# Editing a nanobody against a DUF6504 domain-containing protein

Target, a DUF6504 domain-containing protein from Streptosporangiales: MSRLYGDPIEVWLREGRPARFVWRDRLYLVRAVQDHWVTAREWWRTTDADPGERRFWRVEAVTGRDIGIYELRFDTASGGWLLLRAWD

Starting nanobody: EVQLVESGGGLVQAGGSLRLSCAASGFTFDDDLDGWYRQAPGKQRVVVASIINDGDPLYANSVKGRFTISRDNAKNTVYLQMNSLKPEDTAVYYCARFPDDDTDPRRSWGQGTQVTVSS

Predicted structure:
Amino acid sequence: MSRLYGDPIEVWLREGRPARFVWRDRLYLVRAVQDHWVTAREWWRTTDADPGERRFWRVEAVTGRDIGIYELRFDTASGGWLLLRAWD
Amino acid sequence: EVQLVESGGGLVQAGGSLRLSCAASGFTFDDDLDGWYRQAPGKQRVVVASIINDGDPLYANSVKGRFTISRDNAKNTVYLQMNSLKPEDTAVYYCARFPDDDTDPRRSWGQGTQVTVSS
């Protein structure tokens, strides 16, 4: 079962990959990147010369003793990261 | 209760160096992560550097190669060595810690120390 979110998060990268993130004031340490994909923003409509892209990461991460799977999104236009999905 | 106190800020000319310290007082826990953040006037607080227990530092791209984070576990103190300072490094610098504490794992903040880099 997964739940959808839209929360801003802080993400630290190691060699371009998520290594750590903070969600709801809790630290998560990434153990593994399971999947990574990219979509163009507004790919069906171009109202901007360079609308940017959205980069998605599915990661396994630890917080305290809990291990979970999380989907993170980086938006190149805003420079912001979101927590999109968490699996229990 | 842990209080975090930053020190080492001040006024420095561009190209200079400063070393910030973040000392914890009160009851001491192992930290999952220690970090340095900064907030320039009128801007959001952003991460500068972080270090987990036993090392593995990570840095914002804007400070890589100039700043070094380190931790002295015996003194329960985290440092930020700032070299080759630029006017855009001017900000209030905050330390933060995520304790290894299952009952309250939330981040604790210091009060901040001003760093001003003149051109």
């Amino acid at each position: 079962m997964s739940r959808l979110y839209g929360d801003p998060i802080e993400v630290w990268l190691r060699e371009g990959r998520p290594a750590r993130f903070v969600w709801r004031d809790r630290l998560y340490l990434v153990r593994a990147v399971q999947d990574h994909w990219v979509t163009a923003r507004e790919w069906w409509r171009t109202t901007d010369a360079d609308p940017g892209e959205r980069r998605f990461w599915r990661v396994e991460a630890v917080t305290g003793r809990d291990i979970g799977i999380y989907e993170l999104r980086f938006d190149t236009a805003s420079g912001g990261w979101l927590l999109l999905r968490a699996w229990d | 209760e842990v209080q975090l106190v930053e020190s080492g800020g001040g006024l420095v000319q561009a190209g200079g160096s400063l070393r910030l310290s973040c000392a914890a007082s009160g009851f001491t826990f192992d930290d999952d992560l220690d970090g340095w953040y900064r907030q320039a006037p009128g801007k959001q607080r952003v991460v500068v550097a972080s270090i987990i227990n036993d090392g593995d530092p990570l840095y914002a791209n804007s400070v890589k190669g100039r700043f070094t984070i380190s931790r002295d576990n015996a003194k329960n103190t985290v440092y930020l060595q700032m070299n080759s300072l630029k006017p855009e490094d001017t900000a209030v610098y905050y330390c933060a810690r995520f304790p290894d504490d299952d009952t309250d794992p939330r981040r604790s903040w210091g009060q901040g120390t001003q760093v001003t880099v003149s051109s």

The site lay mostly on the target's strands, where Trp12, Val22, Leu27 and Leu29 offered nonpolar surface among the charged Glu10, Arg14, Arg20 and Arg26, with Asp25 in an adjoining loop. Residues are numbered sequentially along each chain, not by an antibody scheme.

The starting nanobody used its framework as well as its three binding loops, CDR1 to CDR3. Its Val47, Ser50 and Leu58 gathered around target Trp12, and its Tyr37 hydrogen-bonded to target Glu10. Salt bridges joined binder Asp56 to target Arg14 and Arg20, and binder Arg107 to target Glu10 and Asp25.

Each design was made from the best one so far, called the parent, and compared with it. All structures and changes in binding came from prediction, not measurement.

## Design 1: F98W

The F98W variant was predicted to lose much of its affinity for the target. In the parent, Phe98 of CDR3 rested against target Val22, Arg26 and Leu27. Tryptophan kept the aromatic character in a larger ring system, but the variant could not be placed reliably on the target, leaving no new contacts to explain the loss.

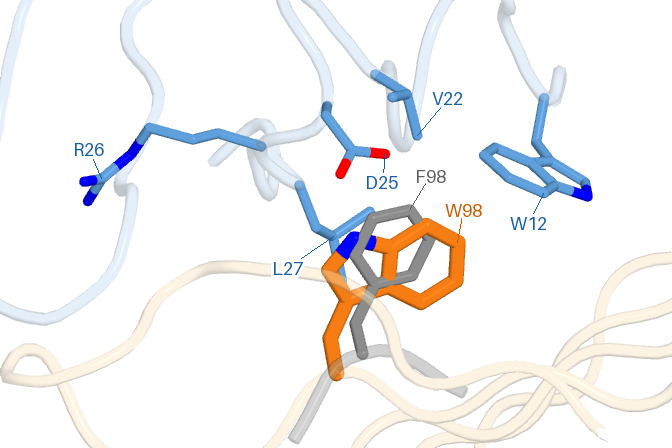
F98W beside target Trp12, Val22, Asp25, Arg26 and Leu27, with the old side chain in gray, the new one in orange and target residues in blue. Only one of the repeated predictions is pictured each time, with dashes for its possible hydrogen bonds; the text follows the consensus of the predictions, so the two can differ.

## Design 2: D34M

D34M left the nanobody a stronger predicted binder, and this design became the parent. Neither aspartate nor methionine at this CDR1 position made lasting contact with the target. Elsewhere, the backbone of binder Pro57 gained a hydrogen bond to target Arg14, and target Arg26 exchanged its packing with binder Phe98 for a salt bridge with binder Asp102. The benefit was presumably indirect: replacing a charge with a nonpolar side chain may have changed how the loops were supported.

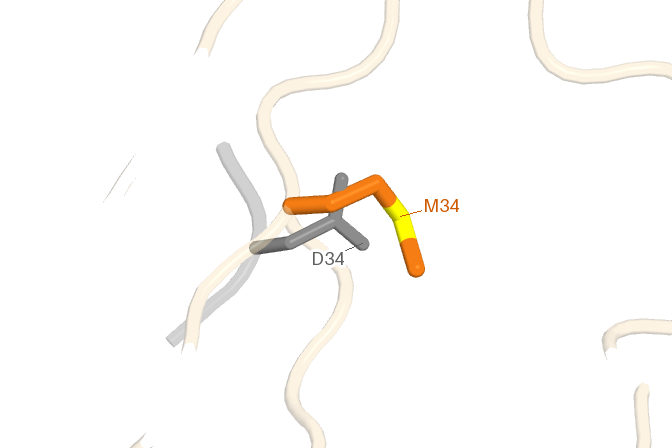
D34M, with no target residue near enough to be drawn.

## Design 3: L33F and I52L

After L33F and I52L, the binder showed a predicted gain in affinity over the parent, and both edits were carried forward. In CDR1, Leu33 had touched target Trp12, Arg20 and Leu27, whereas Phe33 lay against target Leu27 and Leu29. In CDR2, Ile52 had only grazed target Arg20, whereas Leu52 packed against both Arg20 and Leu29.

Both new side chains thus reached target Leu29, and covering that nonpolar surface plausibly helped, though this design could not divide the credit. Binder Val47 also gained contact with target Glu10, and the backbone of binder Ser50 bonded to target Arg20. The bonds recently gained by binder Pro57 and Asp102 disappeared, as did a contact between binder Phe98 and target Trp12.

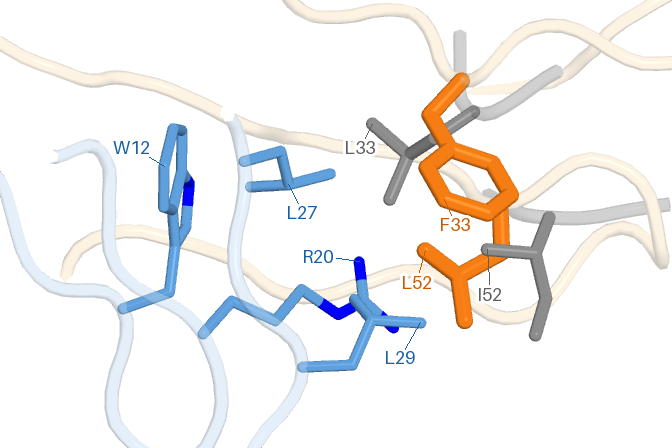
L33F and I52L with target Trp12, Arg20, Leu27 and Leu29.

## Design 4: F98S and R107N

Against the parent, F98S with R107N was expected to lose heavily on binding. In CDR3, Phe98 had covered target Val22 and Leu27, while Arg107 had formed salt bridges with target Glu10 and Asp25 and a backbone-to-backbone hydrogen bond with Asp25. No dependable arrangement emerged for the variant. Small, neutral polar residues probably could not replace that packing and charge pairing, but the two effects were not separated.

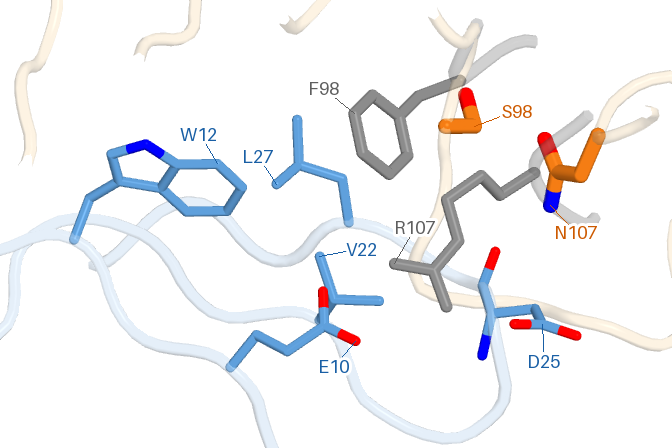
F98S and R107N, overlaid on the parent's pose, with target Glu10, Trp12, Val22, Asp25 and Leu27.

## Design 5: F98W

The F98W variant of the current parent was predicted to gain affinity, and it became the new parent. Phe98 had contacted target Val22 and Leu27. Trp98 kept both, extended to target Trp12 and Arg26, and hydrogen-bonded to the backbone of target Asp25. Its indole ring offered a broader surface and an NH donor that phenylalanine lacked.

The same edit had fared very badly in the starting nanobody. One or more of Phe33, Met34 and Leu52 apparently allowed the larger ring to fit, a reminder that an edit's value can depend on the surrounding sequence.

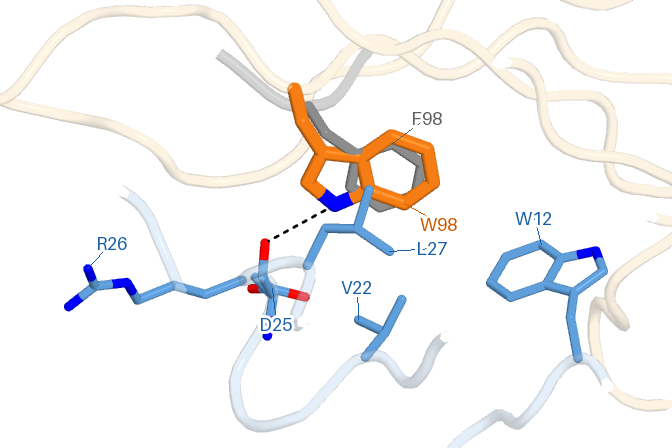
F98W among target Trp12, Val22, Asp25, Arg26 and Leu27.

## Design 6: L58N

L58N left the nanobody a far weaker binder in the prediction. Leu58 in CDR2 had nestled against target Trp12, Arg14 and Arg20, a reasonable home for leucine because arginine carries a nonpolar stem beneath its charged tip. Asparagine was similar in size but polar, and the variant had no trustworthy modelled complex. Lost hydrophobic packing was a likely cause.

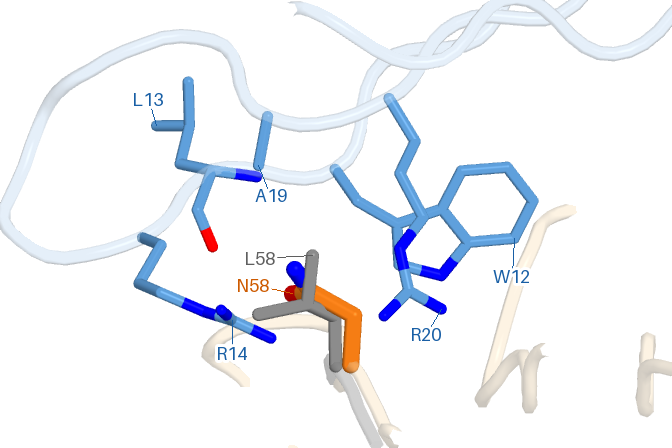
L58N with target Trp12, Leu13, Arg14, Ala19 and Arg20.

## Design 7: F33L

After F33L, the binder showed a large computed loss in affinity relative to the parent. Phe33 had spanned target Leu27 and Leu29, while the restored leucine reached only Leu27. This reversal isolated one edit from Design 3. With Leu52 and Trp98 present in the binder, Phe33 mattered in its own right, probably because its ring covered both target leucines.

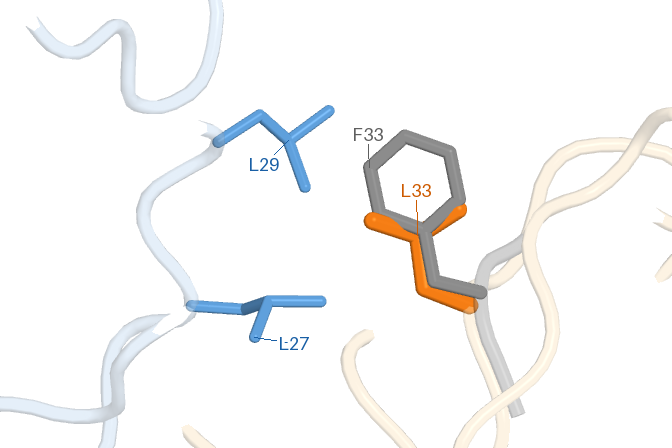
F33L next to target Leu27 and Leu29.

## Design 8: S50V

Against the parent, S50V was predicted to lose on binding by a wide margin. Ser50 in CDR2 had sat against target Trp12 and hydrogen-bonded to target Arg20 through both side chain and backbone. The variant's position on the target was uncertain. Valine removed the hydroxyl and added a branched, bulkier group, and either change may have disturbed the fit.

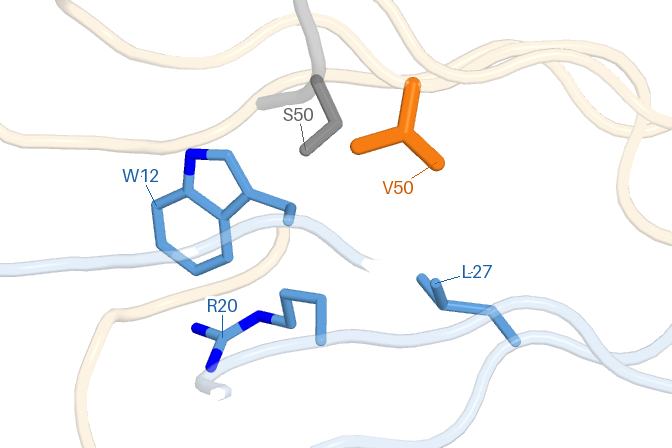
S50V with target Trp12, Arg20 and Leu27.

## Design 9: R107K

The R107K variant was expected to lose a great deal of affinity despite keeping its positive charge. Arg107 had bridged target Glu10 and Asp25, but Lys107 paired only with Asp25 and lost the backbone hydrogen bond to it. Arginine's broad guanidinium group seemed better able to span both acids.

Other contacts shifted too. Binder Trp98 lost its hydrogen bond to target Asp25, and binder Tyr37 and Pro105 lost their packing on target Trp12 and Arg26, respectively. Binder Asp102 came near the like-charged target Asp66. A regained backbone bond from binder Pro57 to target Arg14 did not compensate.

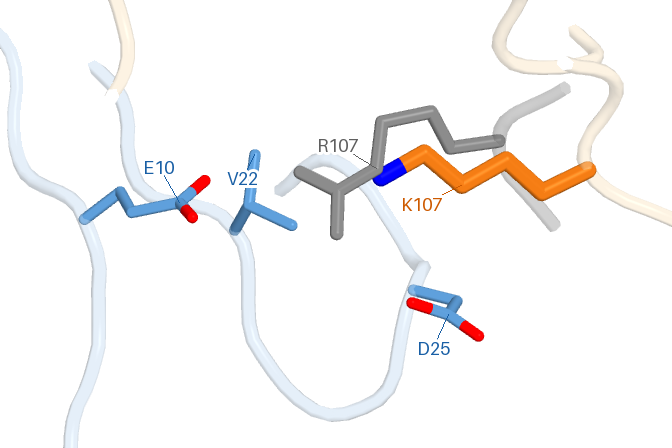
R107K with target Glu10, Val22 and Asp25.

## Design 10: L58W and W98I

L58W and W98I together left a much weaker predicted binder. Leu58 had fitted against target Trp12, Arg14 and Arg20, and Trp98 had stretched across target Trp12, Val22, Arg26 and Leu27. The variant gave no reliable bound structure. Tryptophan may have crowded position 58, and isoleucine lacked the reach and side-chain hydrogen bond of Trp98, but neither edit could be blamed alone.

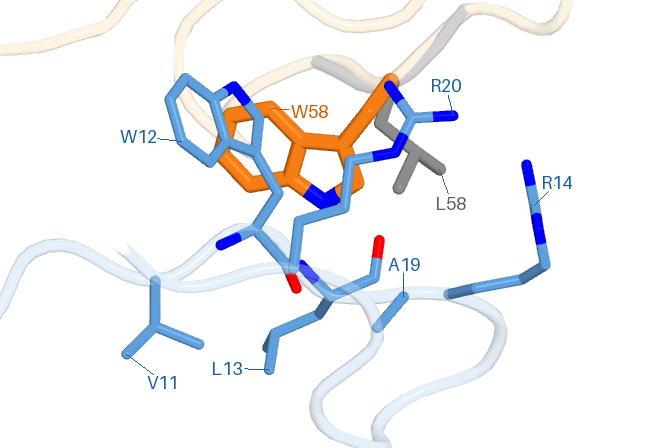
L58W, overlaid on the parent's pose, with target residues including Trp12, Arg14 and Arg20.

## Design 11: D102S

After D102S, the binder showed roughly the parent's predicted affinity, so the parent stayed. Asp102 in CDR3 had formed a salt bridge with target Arg65, whereas Ser102 only brushed target Gly64 and Arg65. The binder's neighbouring Asp101 took over the bridge, and its Pro105 gained contact with target Gly64. Having another acid nearby probably cushioned the edit.

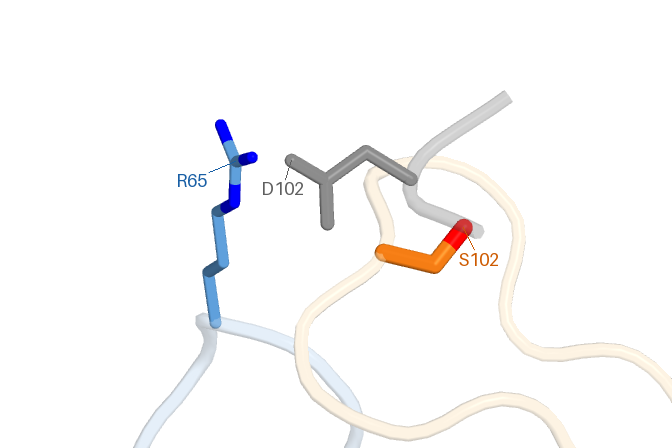
D102S near target Arg65.

## Design 12: Y59F

Against the parent, Y59F roughly tied on computed binding and was not kept. Both tyrosine and phenylalanine at this CDR2 position made only glancing contact with target Trp12, suggesting that the hydroxyl contributed little to the interface.

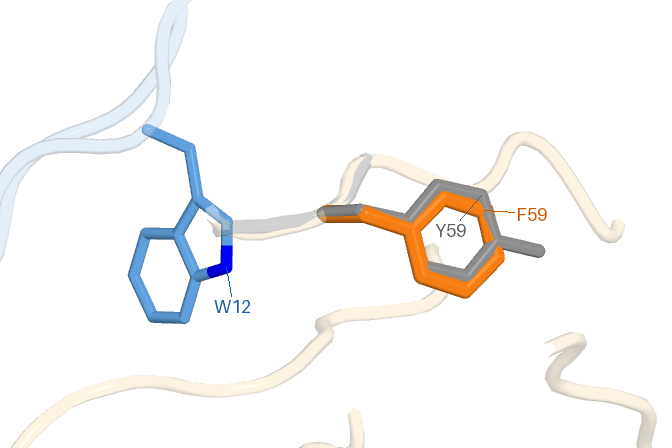
Y59F near target Trp12.

## Design 13: P57W

The P57W variant was predicted to lose affinity sharply. Pro57 in CDR2 had made only marginal contact with target Arg14 and Arg20, and the variant found no convincing placement, so contacts did not explain the result. Proline restricts the backbone, and it may have held the flanking binder residues Asp56 and Leu58 in position.

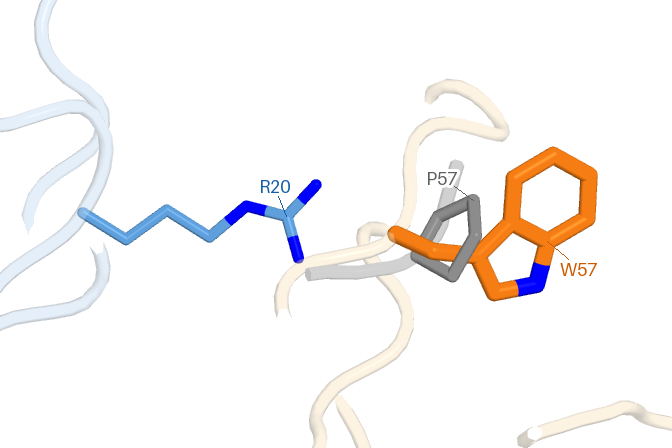
P57W, overlaid on the parent's pose, with target Arg20.

## Design 14: P57I

P57I left the nanobody a far weaker binder as modelled. Ile57 made a backbone hydrogen bond to target Arg14, which the parent's proline had hardly touched, while binder Val47 lost contact with target Glu10. These small changes did not account for so large a loss. Similar outcomes with two quite different replacements supported the idea that proline shaped the loop.

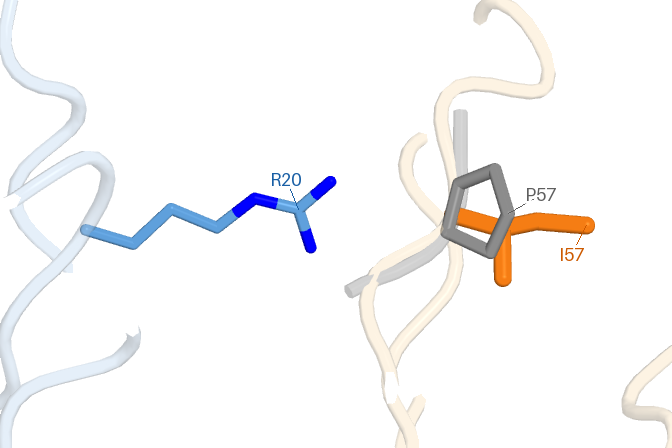
P57I near target Arg20.

## Design 15: P105S

After P105S, the binder's expected affinity was about level with that of the parent, which was retained. Pro105 in CDR3 had leaned on target Arg26, while Ser105 only skimmed target Asp25 and Arg26. In contrast to binder Pro57, this proline appeared dispensable, even though it made the more direct contact.

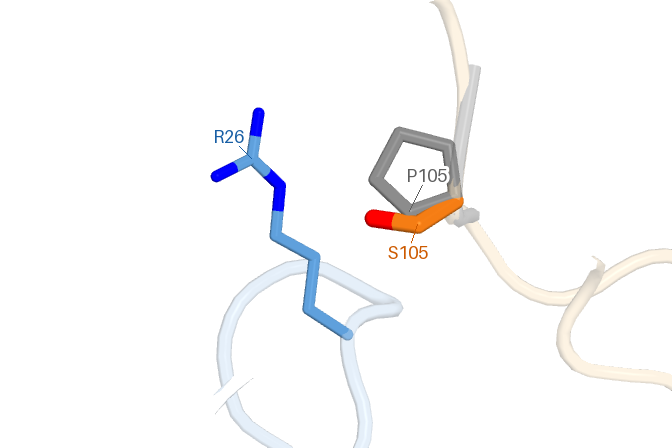
P105S near target Arg26.

## Design 16: L58T

Against the parent, L58T lost heavily on predicted binding. Leu58 had packed against target Trp12, Arg14 and Arg20. Thr58 still touched Trp12 and Arg20 and added a hydrogen bond to Trp12, but no longer reached Arg14. As with asparagine, a polar side chain seemed a poor substitute for leucine's nonpolar bulk.

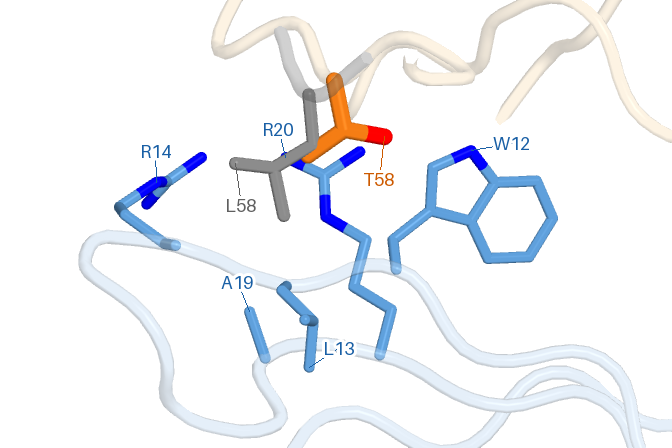
L58T with target Trp12, Leu13, Arg14, Ala19 and Arg20.

## The final design: L33F, D34M, I52L and F98W

Design 5 was the best overall. It had a confidently modelled interface and was predicted to bind far better than the starting nanobody.

Final sequence: EVQLVESGGGLVQAGGSLRLSCAASGFTFDDDFMGWYRQAPGKQRVVVASILNDGDPLYANSVKGRFTISRDNAKNTVYLQMNSLKPEDTAVYYCARWPDDDTDPRRSWGQGTQVTVSS

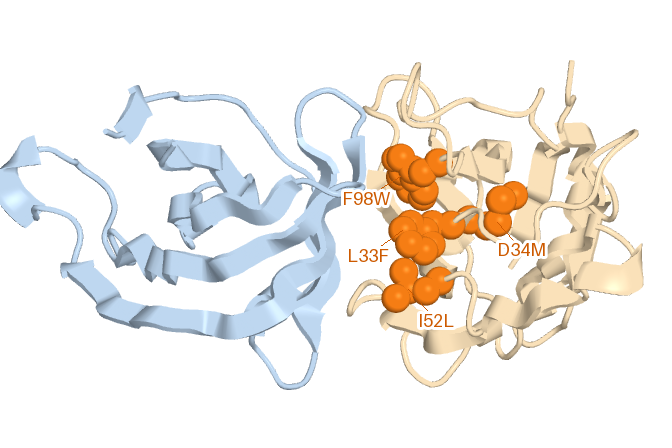
The whole final complex, with the target in pale blue, the binder in pale orange and side chains that differ from the start as orange spheres.

## What this target wants from a binder

The predictions favored aromatic cover for the target's nonpolar strand surface: binder Phe33 over target Leu27 and Leu29, and binder Trp98 across target Trp12, Val22, Arg26 and Leu27. Trp98 was favored only once the binder carried Phe33, Met34 and Leu52. Methionine at 34 helped without steady target contact, while leucine at 52 was never tested alone.

Around target Trp12 and Arg20, the predictions favored a small hydroxyl-bearing serine at binder position 50 and a nonpolar leucine at 58, with proline at 57. Target Glu10 and Asp25 were best served by arginine at binder position 107. Binder Tyr37, Val47 and Asp56 also carried the modelled interface but were never edited, whereas binder positions 59, 102 and 105 each tolerated the replacement tried.

The binder edits to avoid, by these predictions, were shrinking Phe33 to leucine, putting valine at 50, replacing Pro57, making Leu58 polar and exchanging Arg107 even for lysine. Smaller residues at 98 also fared poorly, though only paired edits tested them.